Mutations in a nanobody designed against a Chryseobacterium DUF4468 protein

Target, a DUF4468 domain-containing protein from the Chryseobacterium group: MKKFSLFPSLMCMIFFSIVSCDKTSYKAVEERNFSDMPVGSVDTGASSAVKSVIKSEDSLALKLKDYIISKYLKPEDLRVIDPGERKFHMQQIDLNSDAKKEIFISFYTPYFCGSGGCTLLLLDSKLKLINRFTVIRTPITVDSQTENGWKVLWFKEGNSWKKLMNKNGKYPSNPSLVKPTEEVPETDAVKLFDTDTSKSYSF

Starting nanobody (VHH, 117 residues): QVQLVESGGGLVQPGGSLRLSCAASRSISENSVVGWYRQAPGKERESVASHQTDSEPEYADSVKGRFTISRDNAKNTVYLQMNSLKPEDTAVYYCTTIPFANGRFSWGQGTQVTVSS

Co-folded model of the target and the binder:
Amino acid sequence: MKKFSLFPSLMCMIFFSIVSCDKTSYKAVEERNFSDMPVGSVDTGASSAVKSVIKSEDSLALKLKDYIISKYLKPEDLRVIDPGERKFHMQQIDLNSDAKKEIFISFYTPYFCGSGGCTLLLLDSKLKLINRFTVIRTPITVDSQTENGWKVLWFKEGNSWKKLMNKNGKYPSNPSLVKPTEEVPETDAVKLFDTDTSKSYSF
Amino acid sequence: QVQLVESGGGLVQPGGSLRLSCAASRSISENSVVGWYRQAPGKERESVASHQTDSEPEYADSVKGRFTISRDNAKNTVYLQMNSLKPEDTAVYYCTTIPFANGRFSWGQGTQVTVSS
Repeated sequence: MKKFSLFPSLMCMIFFSIVSCDKTSYKAVEERNFSDMPVGSVDTGASSAVKSVIKSEDSLALKLKDYIISKYLKPEDLRVIDPGERKFHMQQIDLNSDAKKEIFISFYTPYFCGSGGCTLLLLDSKLKLINRFTVIRTPITVDSQTENGWKVLWFKEGNSWKKLMNKNGKYPSNPSLVKPTEEVPETDAVKLFDTDTSKSYSF
Repeated sequence: QVQLVESGGGLVQPGGSLRLSCAASRSISENSVVGWYRQAPGKERESVASHQTDSEPEYADSVKGRFTISRDNAKNTVYLQMNSLKPEDTAVYYCTTIPFANGRFSWGQGTQVTVSS
């Protein structure tokens, strides 16, 4: 079925098994034993296409974890982020019509957030940094309209829209410095990191 | 947590210059975004400048060409050089970092800049 019954026990197990085990924390041992088994008899009835898609997304998440730990953060910065706050979200979109998807990485935990918003990274398909945005509030609106070969980005701040246009391969990094406009996004614009938030990944 | 202390404000005539300083209580990470905000009486706080390592500084249109943000990591200090000051630049000025360390900060007291004859 859905995995929510599998996942609730993880919290429950951690919450009391650690403290009480007095014990018969036999259940934790069983789960350990079960997870240690070789995956030699995986049910081939599961769709290979679905498993390939999930594995592909998890593979990208592992690459982004490595990027965050090894390229983006310094060791001293990583050490001050509580383990439970080492979270990121990602979404991909083709911004420059080259049939390769750029990658947004968003953060919502306190280390990455200031008084006006949080950090957002934009990488190209080879994980090279394009933009390090600051003072970001999601969702991000991506327009079908392009400027200089790149889709226009819209950020809403209060009742005002900020229109960010790419110049020389970069967007303005701080929407709060961009002059507000009466223009609005096109009706077919795409929202990223909307209230229906995608999976949170750990780093 | 990072504590930020602004200084260097004062009364200056139109056309004059001031240099604001922002001392941080601990090292500013190379990866931190530093910035300056201002708040005039009865108005909302607005960003005027920001800078990321390895990028060109960014400025609000109203100050572009007149203000220059810089930093001296050895002194844990951020600067705002303000030239050709105008009465509309009158405000309390605050510095910021978007921290990669500690993740928490609050606004300092700011430093008052008054541009008046």

The site on the target took in a helical stretch around Tyr72 and Asp77, a glycine-rich loop from Pro110 to Thr119, the segment from Arg132 to Val135, and a patch from Lys170 to Lys179. In the starting design, the nanobody's CDR1 lay against the helical stretch and Thr134, and CDR3 met Tyr72 and the glycine-rich loop. In CDR2, Gln52 hydrogen-bonded to the target's Arg132 and Ser173, while Glu58 bonded to the backbone of Ser173 and Asn174.

All structures and binding effects described here were predicted, and none was measured. Numbering is sequential along each chain and follows no antibody scheme. Each step mutated the template, meaning the best design up to that point, and was compared with it.

The first step combined S29K and V33N in CDR1 with F100H in CDR3, and it ranked far lower. In the template, Ser29 hydrogen-bonded to the target's Asp77, Val33 rested on Thr134, and Phe100 lay against Tyr72 and Tyr111. The variant could not be placed reliably on the target. Making two hydrophobic side chains more polar may have hurt, but the three effects could not be separated.

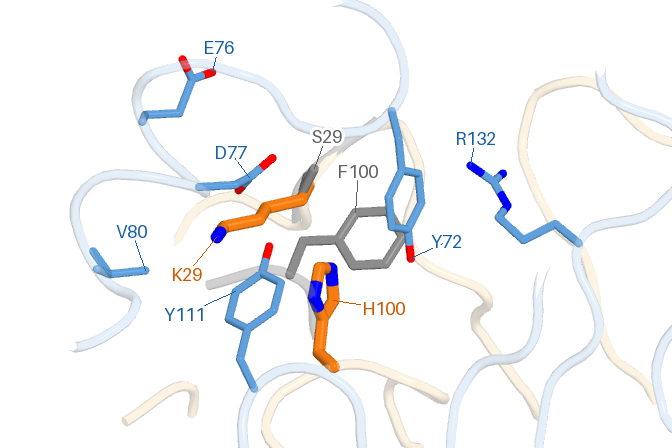
F100H and S29K laid onto the earlier pose near the target's Tyr72, Asp77 and Tyr111, with old side chains gray, new ones orange and target residues blue. The close-ups each come from a single predicted structure, whose polar contacts are dashed; a bond that most other predictions lack is treated as absent in the text.

With A101D in CDR3, computed binding was essentially unchanged, and the template stayed. Ala101 had only grazed the target's Val80 and Tyr111, and the aspartate found no lasting partner. The pose shifted, bringing the binder's Pro99 onto Phe112 and Cys113 while Gln52 lost its bond to Ser173. Position 101 seemed to contribute little directly.

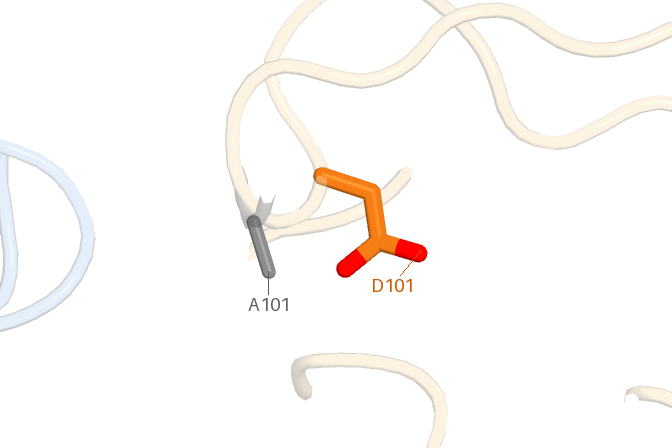
A101D, with the old binder laid onto the new pose and no target residue close enough to draw.

E58H in CDR2 sent computed binding sharply down. Glu58 had fitted against the target's Pro172 and Ser173 and hydrogen-bonded to the backbone of Ser173 and Asn174, whereas the histidine variant had no dependable pose. A carboxylate is well suited to accepting bonds from neighbouring backbone NH groups, and an imidazole ring probably could not reproduce that arrangement.

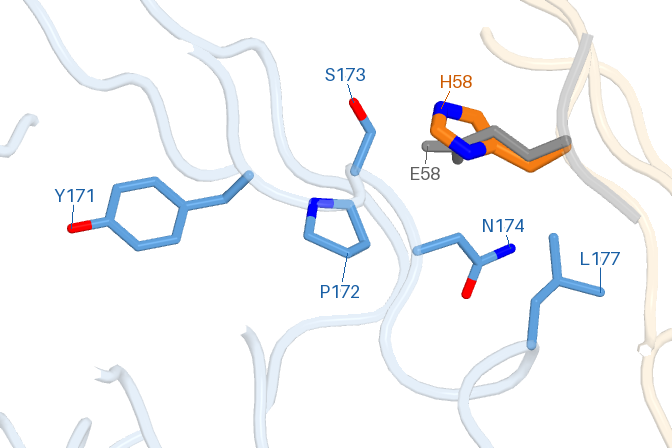
E58H laid onto the earlier pose, beside the target's Pro172, Ser173 and Asn174.

The next step, G103F in CDR3, ranked far below the template. Gly103 had sat at the edge of contact with the target's Pro110 and Tyr111, and with phenylalanine there the complex could not be modelled with confidence. The likely explanation was a lack of room for a large ring where the loop approached the target.

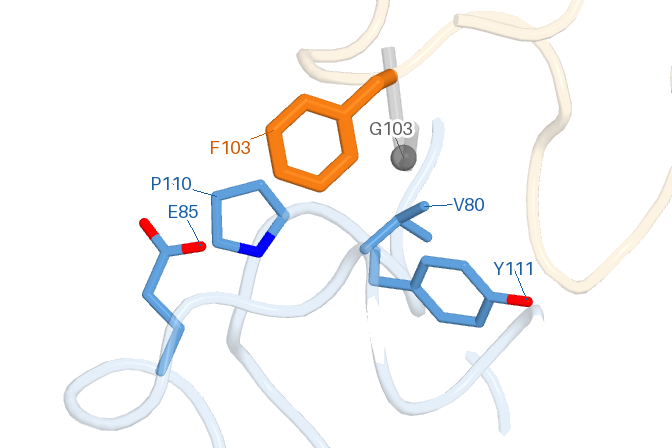
G103F with the target's Val80, Glu85, Pro110 and Tyr111.

I98Q, also in CDR3, raised computed binding greatly and became the template. Ile98 had hardly reached the target's Phe112, Thr119 and Thr134. Gln98 hydrogen-bonded to the backbone of Phe112 and Cys118 and to Thr119, and it nestled against Cys118 and Thr134. An amide can both donate and accept hydrogen bonds, so it apparently satisfied polar groups that isoleucine could not. Elsewhere, the binder's Asn31 settled on Tyr72, Pro99 met Phe112 and framework Ser47 bonded to Asn174, although Ser29 let go of Asp77.

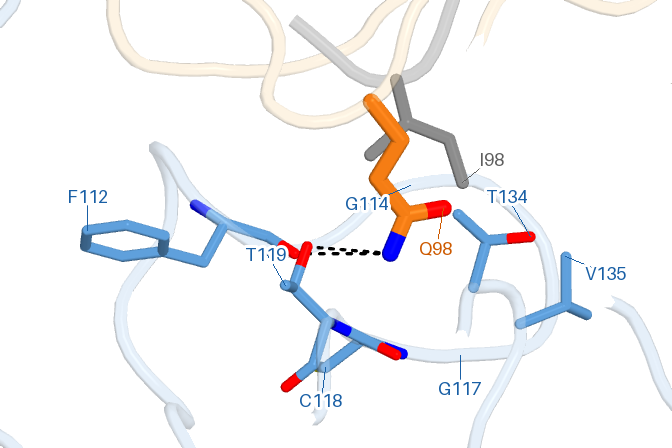
I98Q among the target's Phe112, Cys118, Thr119 and Thr134.

A variant carrying R26N and E30Y in CDR1 and S50K in CDR2 ranked much lower. All three original residues were marginal at the interface: Arg26 near the target's Glu76, Asp77 and Val80, Glu30 near Lys74, and Ser50 near Asn174 and Leu177. No credible pose emerged for the variant. Removing charges that complemented the nearby target may have mattered, but such faint contacts did not explain so large a drop.

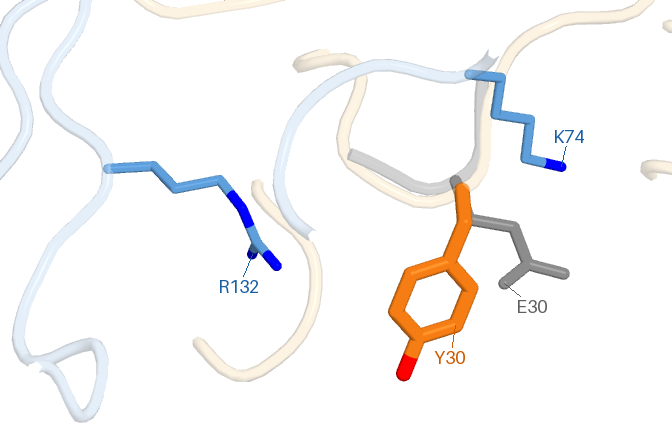
E30Y laid onto the earlier pose, with the target's Lys74 and Arg132.

Computed binding fell steeply when N31D, S55A and P99Y were made together. In CDR1, Asn31 had lain on the target's Tyr72 and bonded to Arg132 and the backbone of Lys71 and Tyr72. Asp31 traded all this for a salt bridge with Lys74. In CDR3, Pro99 had rested on Tyr111 and Phe112, but the tyrosine held no steady contact. Neither did Ala55 in CDR2, where serine had just brushed Lys170. The pose moved, and the binder's Val33 left Thr134.

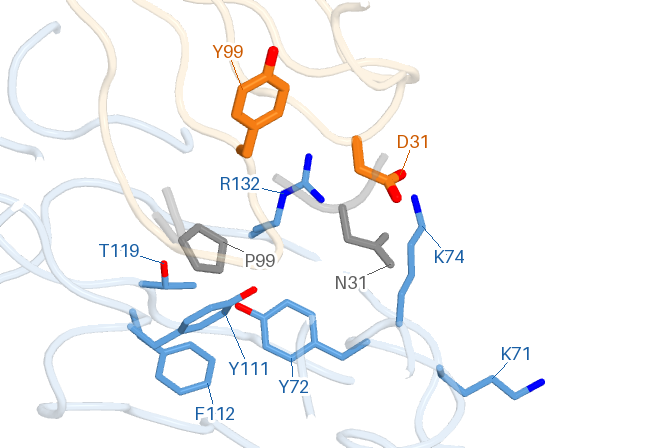
N31D and P99Y with the target's Tyr72, Lys74, Tyr111, Phe112 and Arg132.

The step that joined N31L, F100E and F105Y also ranked far lower. Leu31 kept none of the asparagine's contacts, and Tyr105 in CDR3 left the target's Gly114 and Ser115, where phenylalanine had sat. Glu100 still had a backbone bond with Tyr111, and it added packing on Tyr72 and a salt bridge to Arg132. In the shifted pose, however, the binder's Gln52 lost its bonds to Arg132 and Ser173, and Gln98 lost its bond to Phe112. The new charge pair apparently could not make up for the wider disruption.

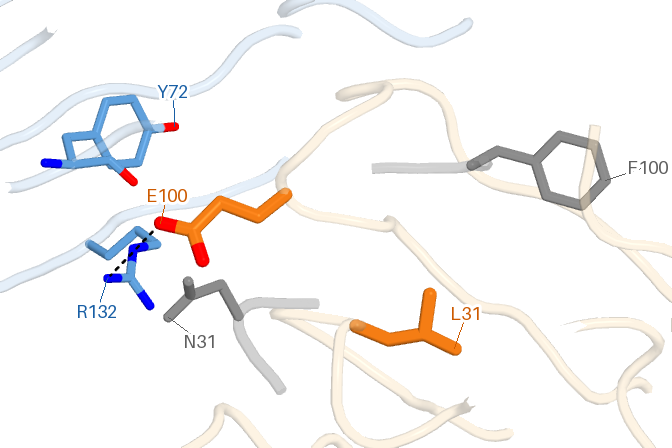
F100E and N31L near the target's Tyr72 and Arg132, with the old binder laid onto the new pose.

Three CDR3 mutations, G103S, R104K and F105E, together ranked higher and were carried forward. Ser103 preserved the glycine's backbone-to-backbone bond with the target's Tyr111 and also touched Val80, consistent with room for a small side chain. Lys104 had less contact with Pro110 than arginine had. Glu105 stayed against Gly114 and hydrogen-bonded to both the backbone and side chain of Ser115, which a phenyl ring cannot do. The binder's Ser50 gained a bond to Asn174, while Trp107 came off Ser115. This step alone could not show which mutation was responsible.

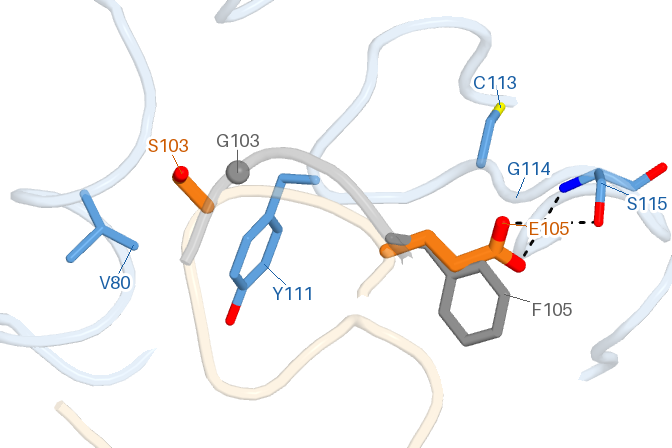
F105E and G103S with the target's Val80, Tyr111, Gly114 and Ser115.

Q98Y brought computed binding down. In this template, Gln98 bonded to the target's Thr119 and to the backbone of Phe112, Gly117 and Cys118. Tyrosine merely lay against Thr134 and Val135. Although the binder's Ser29 and Glu30 regained their links to Asp77 and Lys74, the result suggested that hydrogen bonding mattered more than bulk at position 98.

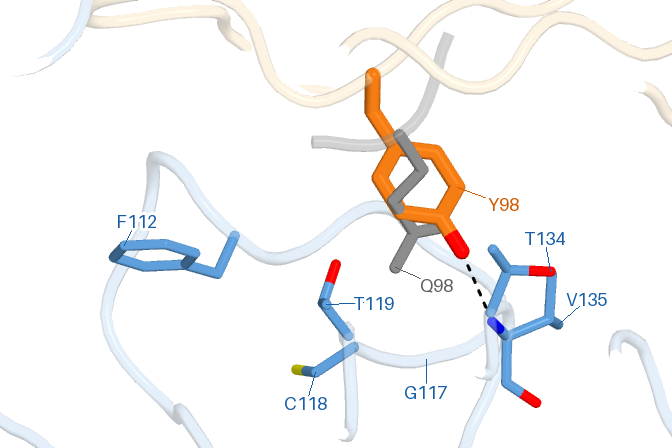
Q98Y with the target's Phe112, Gly117, Cys118, Thr119, Thr134 and Val135.

The combination of N31F, Q98N and E105F ranked far beneath the template. Phe31 had no persistent contact. Asn98, one methylene shorter than glutamine, made none of the bonds to the glycine-rich loop and only skimmed the target's Arg132. Phe105 moved from Gly114 and Ser115 to Thr134 as the pose changed. Three hydrogen-bonding positions had been altered at once, so no single one could be blamed.

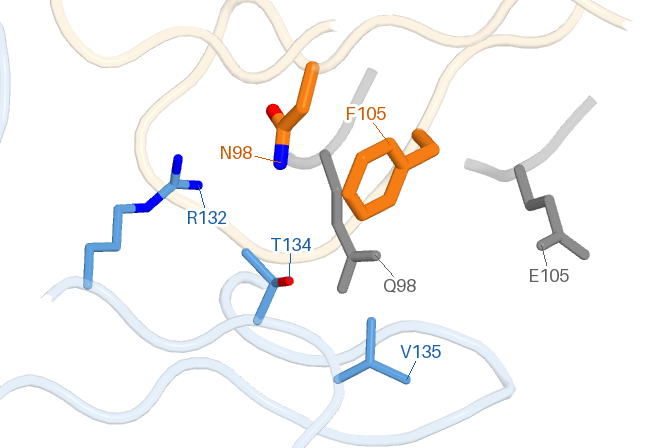
Q98N and E105F near the target's Arg132, Thr134 and Val135, with the old binder laid onto the new pose.

N31H, E58L and S103L, made in one step, produced a large fall in computed binding. The template's residues had bonded to the target around Tyr72, Ser173 and Tyr111 respectively, and the variant yielded no trustworthy pose. Leucine cannot make the side-chain bonds of Glu58 and may have crowded position 103. Both readings agreed with the earlier single mutations at those positions, though neither was isolated here.

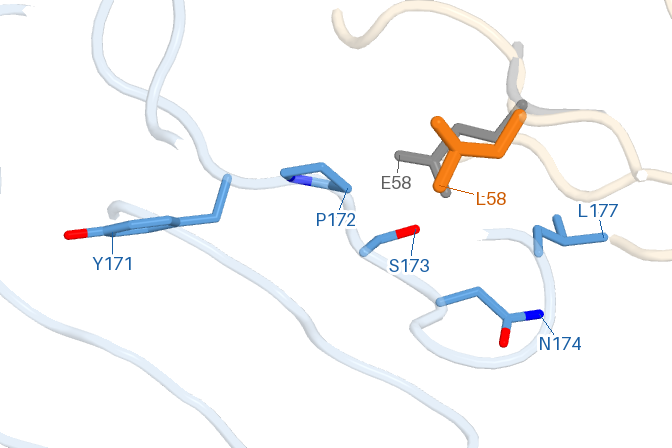
E58L laid onto the earlier pose, next to the target's Pro172, Ser173 and Asn174.

S55D in CDR2 ranked lower. Ser55 had scarcely touched the target's Lys170, and aspartate formed a salt bridge with it. Meanwhile, the binder's Glu58 lost a bond to Ser173, Ser47 lost Asn174, and Asn31 lost the Lys71 backbone. A salt bridge at the rim of an interface competes with water, and this one may have been worth less than the contacts it disturbed.

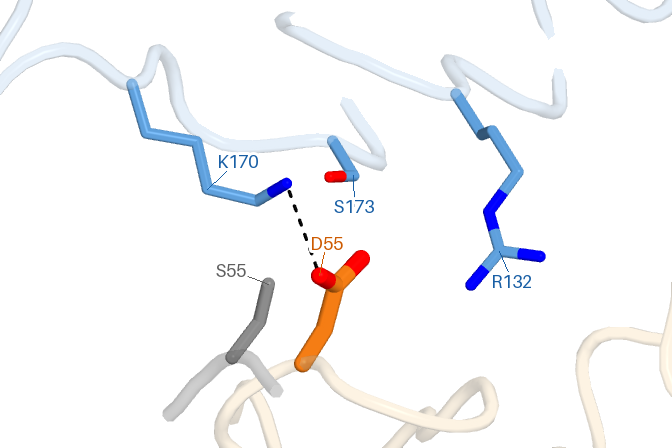
S55D with the target's Arg132, Lys170 and Ser173.

When E105F was made alone, computed binding went down a long way. The restored phenylalanine lost the glutamate's bonds to the target's Ser115 and its contact with Gly114, and it settled nowhere else. The binder's Asn31 and Ser47 also lost hydrogen bonds. This isolated position 105 and suggested that glutamate had been an important part of the earlier three-mutation gain.

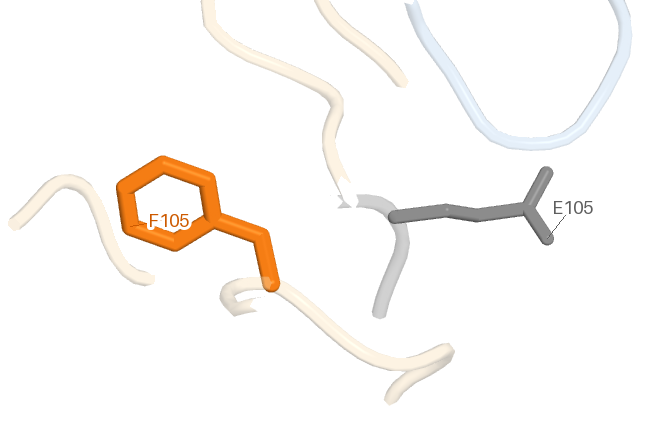
E105F, with the old binder laid onto the new pose and no target residue near enough to show.

P99R in CDR3 ranked much lower than the template. Pro99 had sat among the target's Tyr72, Tyr111 and Phe112, and arginine kept only Tyr111. Proline's compact ring probably both fitted this aromatic cluster and stiffened the loop beside Gln98, which would also account for tyrosine finding no hold there earlier.

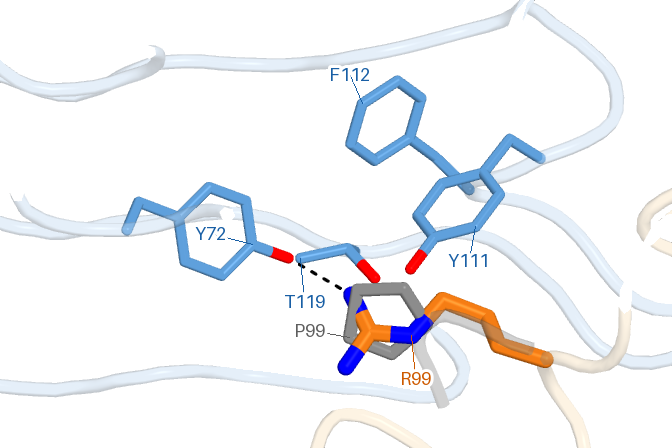
P99R with the target's Tyr72, Tyr111, Phe112 and Thr119.

With S32L in CDR1, computed binding went up, and the mutation was kept. Ser32 had made no regular contact, and leucine only just reached the target's Tyr111. The binder's Val33 gained packing on Arg132, Lys104 on Pro110 and Glu105 on Ser115, while Asn31 lost its bonds to Lys71 and Arg132, and Ser50 its bond to Asn174. Leucine may have helped seat the loops, but its own contact did not explain the gain.

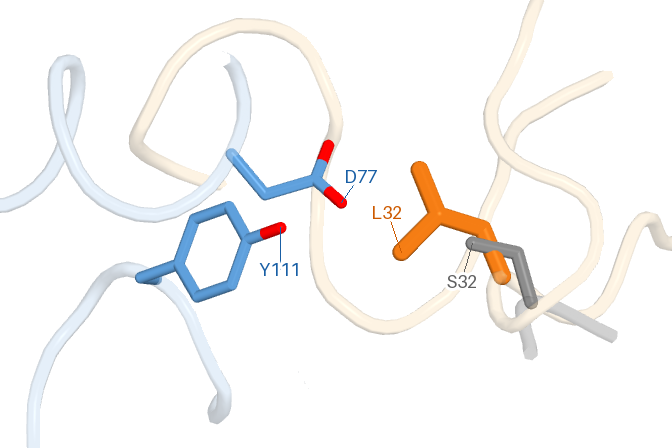
S32L with the target's Asp77 and Tyr111.

That variant was the best overall. It carried S32L, I98Q, G103S, R104K and F105E, ranked far higher than the starting design, and had a confidently predicted interface.

Final nanobody: QVQLVESGGGLVQPGGSLRLSCAASRSISENLVVGWYRQAPGKERESVASHQTDSEPEYADSVKGRFTISRDNAKNTVYLQMNSLKPEDTAVYYCTTQPFANSKESWGQGTQVTVSS

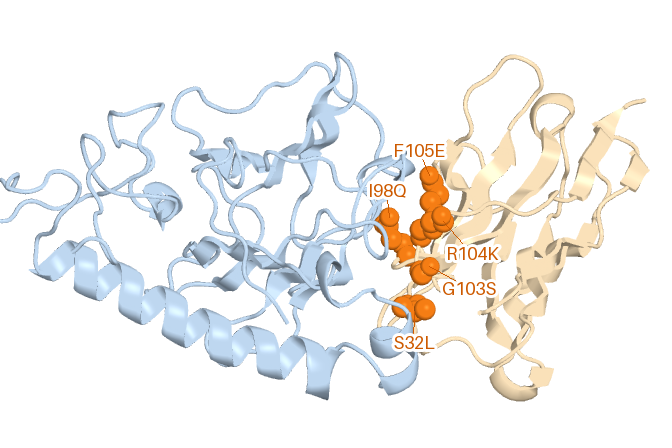
The whole final complex, with the target pale blue, the binder pale orange and the side chains that differ from the start as orange spheres.

For this target, the predictions favored polar side chains able to reach exposed backbone. The clearest were Gln98, which in the final model bonded to the target's Gly117 and Val135, Glu105 at Ser115, and Glu58 at Ser173 and Asn174. They also favored a compact proline at 99 against Tyr111 and Phe112, a small residue at 103 beside Val80, and leucine at 32. The binder's Asn31, Val33, Gln52 and Phe100 remained in the interface, but none was mutated alone, so their individual worth was uncertain.

The predictions weighed against aromatic rings in place of the glutamine at 98 or the glutamates at 58 and 105, bulk at 103, and arginine at 99. New salt bridges to the target's Lys74, Arg132 or Lys170 did not improve computed binding in variants that also gave up existing hydrogen bonds.